Side-chain edits to a minibinder against a RimI-like acetylase

The starting design was a helical minibinder of 64 residues, set against the ribosomal protein S18 acetylase RimI-like enzyme from Xanthomonadales. All structures and effects on binding described here came from computational prediction, and none from experiment.

Target sequence: MSRGRSVRRGRARPPGSPVSRADAPLPPDPVLRELRADDDALLYRIYAGTRIEELAPLGWSEAQLESFLRMQHVAQHTDYWRNYDTSRFRVVTCDGQDVGRLYVERRPGALDIIDIALLPEHRGRGIGTRLLEALACEADADALTMQIHVEHANPAQRLYLRHGFEFVDEGGPVYRLMERRPRAPRAEKAA

Starting binder: MIEGETPAERRDRKYRLRIAIRIFQRFLNMYREIIKQGGDTPKNREAVAYVERKIKKLREELAL

Here is the predicted structure of the unmutated complex.
Amino acid sequence: MSRGRSVRRGRARPPGSPVSRADAPLPPDPVLRELRADDDALLYRIYAGTRIEELAPLGWSEAQLESFLRMQHVAQHTDYWRNYDTSRFRVVTCDGQDVGRLYVERRPGALDIIDIALLPEHRGRGIGTRLLEALACEADADALTMQIHVEHANPAQRLYLRHGFEFVDEGGPVYRLMERRPRAPRAEKAA
Amino acid sequence: MIEGETPAERRDRKYRLRIAIRIFQRFLNMYREIIKQGGDTPKNREAVAYVERKIKKLREELAL
Repeated sequence: MSRGRSVRRGRARPPGSPVSRADAPLPPDPVLRELRADDDALLYRIYAGTRIEELAPLGWSEAQLESFLRMQHVAQHTDYWRNYDTSRFRVVTCDGQDVGRLYVERRPGALDIIDIALLPEHRGRGIGTRLLEALACEADADALTMQIHVEHANPAQRLYLRHGFEFVDEGGPVYRLMERRPRAPRAEKAA
Repeated sequence: MIEGETPAERRDRKYRLRIAIRIFQRFLNMYREIIKQGGDTPKNREAVAYVERKIKKLREELAL
């Protein structure tokens, strides 16, 4: 994974020359960093953030919720490290802050997104779009098919569809497989 | 049973099916635990039923 640099960096800054334009939000420029031995608390927070809204209606106590979420986090973590090549598992950072994770696995002819998740407070800032754009660029350059399993109610489905992912299984209340075929490198450059 | 499939395509398809089965099994275990711990709602029961059917279908596909 690592070429020592983020997947995408240089063109994140819009042309905000005037001082009054300095107050406008700049597009985020996410940077991927290696996992560290002390990341477990962060990875738990990221996992818990993917489940909290779903579990809130159950009315569990804070202690019951935390116990359940920690058990699920450990189960997921164990499954990932047992079953995948983790050499491209990364923490996503933005403006020097840890904001999420991006776990990918590259196979012959394929680039699989094992897990992509942002902390709830960092969603809606275009970070996911920038990550997916960088992955799509890699996949197109190397003629890789991309796959992702997306939960039923995940609003990111619209983003994946816009980037050429298609559903490859029938829908359901839990989760679906989406695939993206690589595009010719010159599709948008012909102009 | 899949006509015109190369051996490499078959290996890739079966690899993807095994991954899908593991993922759905994890969700099944999660929803069963939710139900056990007081989250026995119609929505969660439907999730379990769906995942059980999906796993069965995926295992049938894997056998091809």

The binder's first helix supplied most of the interface. Near its beginning, D12, Y15 and R16 met a polar patch formed by target E105, R107, Q147 and E179. In the middle, binder R22 and R26 paired with target D79, while binder I23, F24 and F27 gathered around target Y175. Farther along, binder M30, E33 and I34 lay against target F68. The second helix rested on the target loop running from D169 to V174.

1. The edit F27A scored far above the starting design and became the incumbent. The phenylalanine, midway along the first helix, had touched target E151, V174 and Y175, whereas alanine reached only Y175. Binder Y50 also lost its contact with target V174. Lost contacts alone do not explain a gain, but the ring may have been too bulky for the helix to settle comfortably.

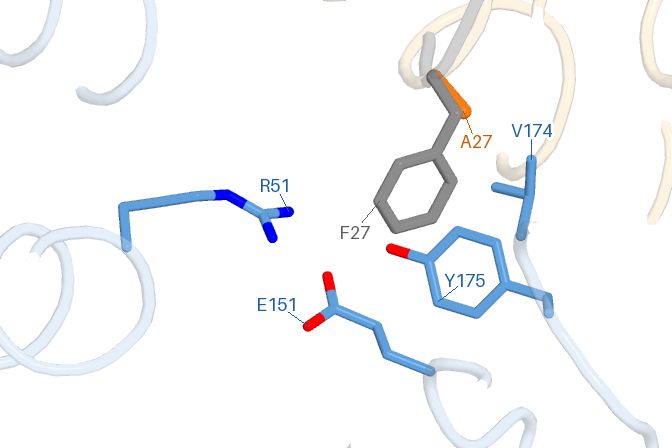
F27A beside target E151, V174 and Y175, with the old side chain in gray, the new one in orange and target residues in blue. Throughout, dashed lines are the polar contacts of just the one model drawn; the text follows the consensus of the predictions, so the two can differ.

2. D12Q was strongly disfavored by the calculation and was dropped. The aspartate had formed a salt bridge with R107 on a target strand. Glutamine found no lasting partner, and the binder adopted a different pose, suggesting that the charge pair helped to locate this end of the helix.

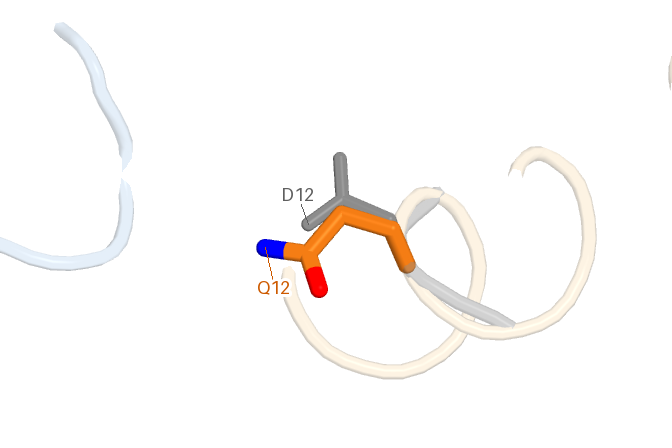
D12Q, with the old binder laid onto the new pose and no target residue near enough to draw.

3. With E33R, the design scored far below the incumbent. The glutamate had lain against target F68 and M71, and with arginine the binder could no longer be placed reliably. Since the glutamate had no salt bridge to the target, the cause is unclear, although arginine's length or positive charge may have suited this nonpolar surface poorly.

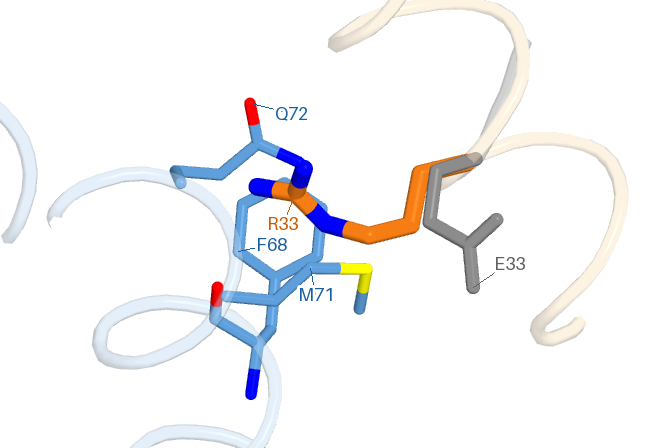
E33R laid onto the earlier design's pose, near target F68, M71 and Q72.

4. I34E was expected to reduce affinity greatly. The isoleucine had nestled among target L55, W60 and F68, and the variant had no dependable binding mode. A carboxylate in that hydrophobic patch would probably have to shed water without gaining a compensating partner.

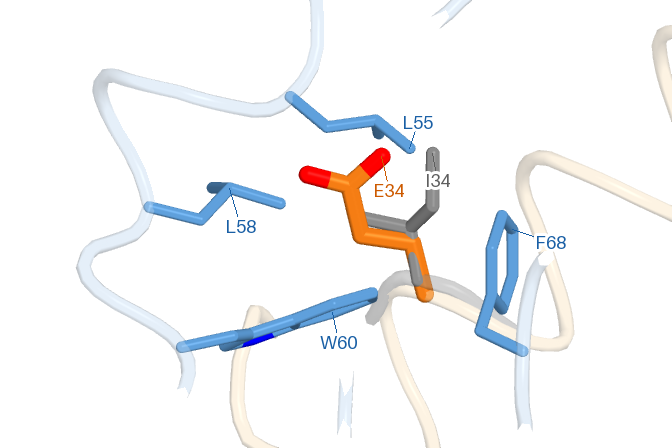
I34E superposed on the earlier pose, with target L55, L58, W60 and F68.

5. The next step, M30H, was far inferior by the score. Methionine had fitted against R51, F68 and Q72 in the target's helices, while histidine left the binder's placement uncertain. A flexible, nonpolar chain can presumably follow this surface in a way that a rigid, polar ring cannot.

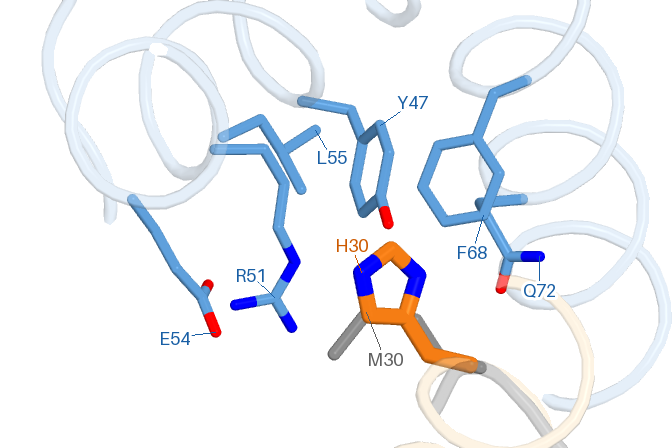
M30H overlaid on the earlier pose, among target residues including R51, F68 and Q72.

6. The combination Y15D/F24K/I34V scored below the incumbent and was not kept. Binder D15 gave up tyrosine's hydrogen bond to target E105 but formed a salt bridge with target R107. Binder K24 only grazed target D169 and Y175, where phenylalanine had packed against the latter. Valine at position 34 retained target W60 and F68 and exchanged L55 for L58. Elsewhere, binder I19 shifted from target Y84 to R107. Weaker aromatic packing is a plausible cause, but no single edit could be blamed.

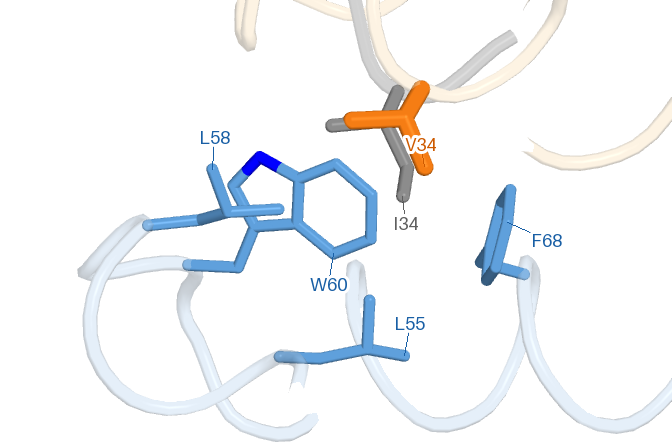
I34V with target L55, L58, W60 and F68.

7. I19F/E33Q/A47R was superior by the score, and all three edits joined F27A in the incumbent. Phenylalanine at position 19 kept isoleucine's contact with target Y84 and extended to I114, Q147 and H149 on the target's strands. Binder Q33 held on to target F68 but not M71. On the second helix, alanine had scarcely reached target V174, whereas R47 lay against it and formed a salt bridge with target E54. The fuller packing, the new charge pair or both could have produced the gain.

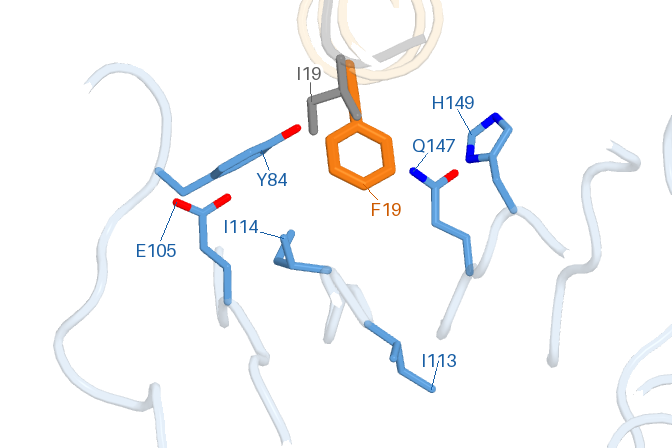
I19F among target residues including Y84, I114, Q147 and H149.

8. The reversal Q33E left the score essentially unchanged, so glutamine stayed. Glutamate regained the contact with target M71 alongside F68, to no evident benefit. This implied that the previous gain had come from I19F, A47R or both, and that E33R had suffered from something other than the loss of a negative charge.

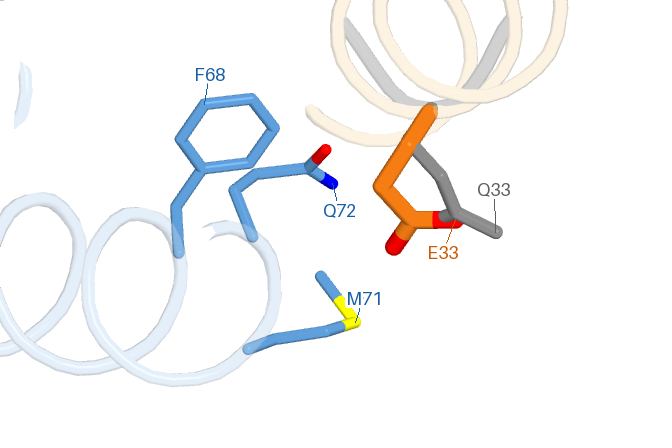
Q33E next to target F68, M71 and Q72.

9. Q37L scored level with the incumbent and was not adopted. Both residues, late in the first helix, touched target W60 and hydrogen-bonded to it through the backbone. Leucine also reached target F68, but that extra contact apparently mattered little.

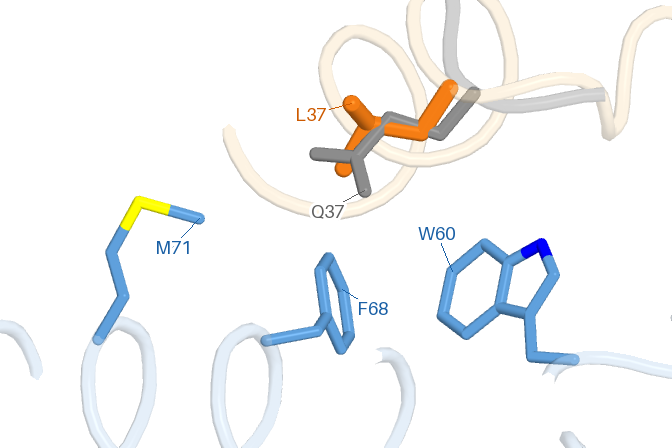
Q37L near target W60, F68 and M71.

10. The calculation neither favored nor disfavored A20G, and alanine was retained. Either residue merely brushed target H149, so removing the methyl group probably cost little at the interface. Glycine generally destabilizes helices, but no clear penalty appeared here.

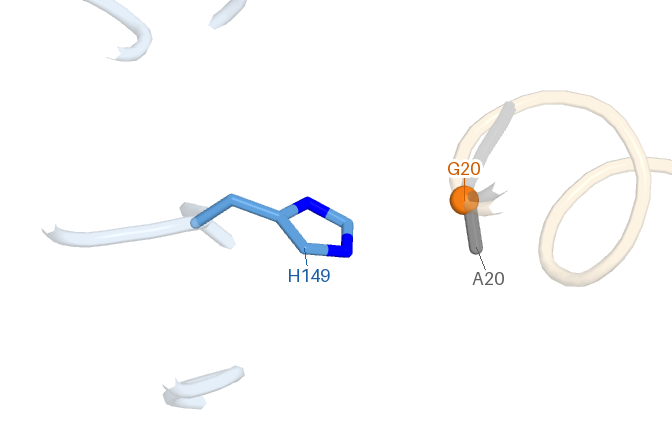
A20G opposite target H149.

11. R22E was predicted to reduce affinity sharply. In the incumbent, this arginine had rested on target N83 and Y84 and hydrogen-bonded to Y84. The glutamate variant could not be docked with any certainty. Repulsion from nearby target D79 may have compounded the loss of arginine's interactions.

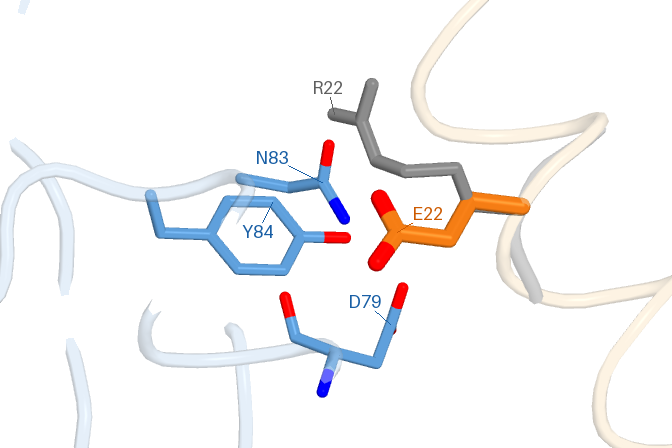
R22E placed on the earlier pose, beside target D79, N83 and Y84.

12. R22V, at the same position, also fell far below the incumbent. Again no trustworthy pose emerged. Because valine is uncharged, repulsion could not account for both results. More likely, the site depended on arginine's reach, hydrogen bonding and positive charge near target D79, N83 and Y84.

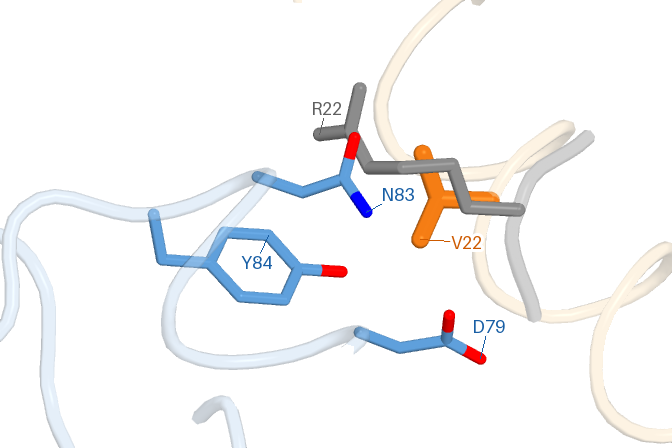
R22V with target D79, N83 and Y84.

13. Y15R was inferior by the score. Tyrosine had hydrogen-bonded to target E105 and lain against target R107, whereas arginine made only glancing contact with the like-charged R107. Neighboring binder R16 also lost its hydrogen bond to target Q147 and its salt bridge with target E179, so the cost seemed to spread beyond the edited position.

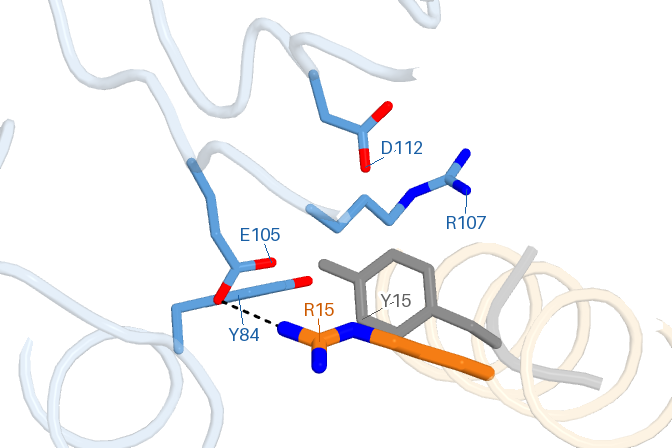
Y15R near target Y84, E105, R107 and D112.

14. F19K was expected to enhance affinity and was carried into the incumbent. Lysine kept the contact with target Y84, gave up the ring's packing against target I114, Q147 and H149, and formed salt bridges with target E105 and D112. Binder R16 switched its salt bridge from target E179 to D112, binder R22 paired with target D79, and binder I34 reached target L58. A site that had accommodated hydrophobic residues thus appeared better served by a long chain whose positive tip could engage the adjacent acids.

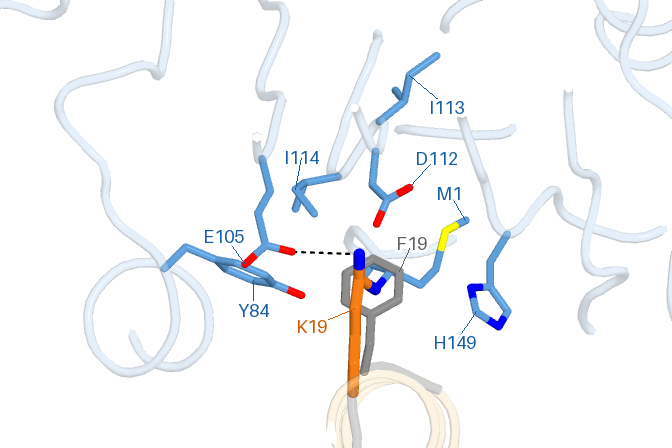
F19K among target residues including Y84, E105, D112 and H149.

15. R16K/K19P/V51L was disfavored by the calculation and set aside. Binder K16 paired with target E179 in place of arginine's links to target D112 and Q147. Proline at position 19 still touched target Y84 but lost lysine's salt bridges, while binder L51 met target V174 as valine had. The hydrogen bond from binder Y50 to the backbone of target G171 also disappeared. The lost charge pairs and proline's tendency to distort a helix were likely contributors, although the step did not separate the edits.

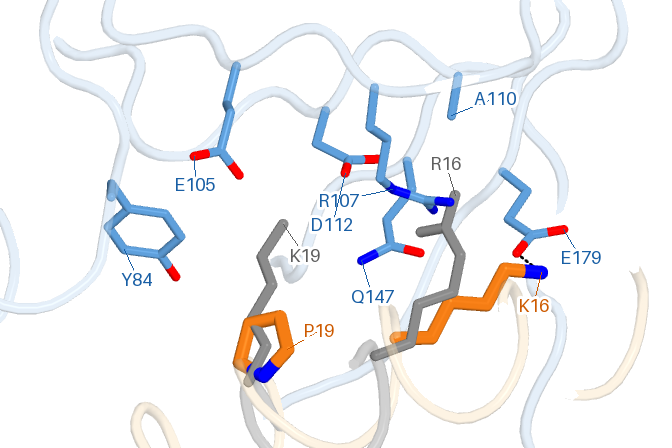
R16K and K19P with target residues including Y84, E105, D112, Q147 and E179.

16. Q37W made no appreciable difference to the score, and the incumbent stood. Tryptophan preserved the backbone hydrogen bond and packing with target W60 and spread onto target Q64, S67, F68 and M71, while binder I34 lost touch with target L58. As with leucine, a broader footprint here brought no predicted advantage.

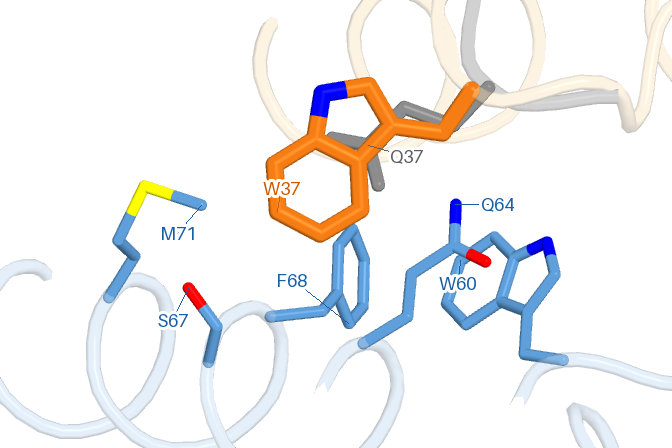
Q37W against target W60, Q64, S67, F68 and M71.

The best design overall was the one from step 14. It differed from the start by I19K/F27A/E33Q/A47R, scored far above it and had a confidently predicted interface.

Final binder: MIEGETPAERRDRKYRLRKAIRIFQRALNMYRQIIKQGGDTPKNRERVAYVERKIKKLREELAL

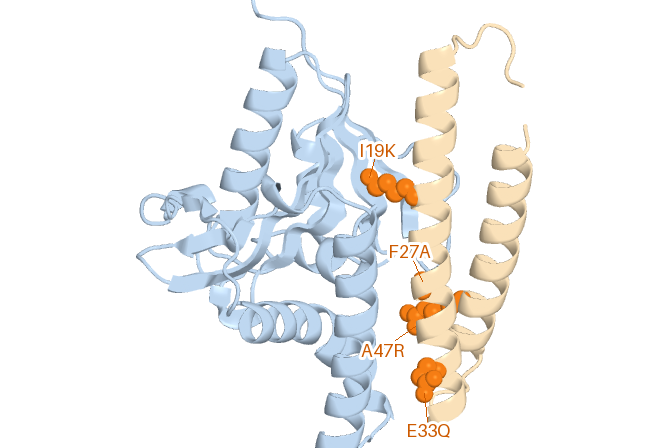
The final complex, with the target in pale blue, the binder in pale orange and side chains that differ from the start as orange spheres.

Against this target, the predictions favored a first helix with matched polar groups along its early turns and hydrophobic side chains farther on. The polar stretch worked best with an acid at binder position 12 for target R107, tyrosine at 15 for target E105 and R107, lysine at 19 for target E105 and D112, and arginine at 22 for target D79 and Y84. Beyond it, the calculation preferred a small residue at binder position 27, followed by methionine at 30 and isoleucine at 34 around target F68. Binder R16, F24 and R47 also engaged the target in the best design, but were edited only in combinations, so their individual worth remained uncertain.

Binder positions 20 and 37 tolerated the edits tried, and position 33 accepted glutamate or glutamine. The predictions argued against arginine at 15 or 33, a bulky ring at 27, polar replacements at 30 or 34, and removing the charge at 12 or 22. Proline at 19 was suspect as well. Overall, they favored side chains that matched the local size and charge over those that simply touched more of the target.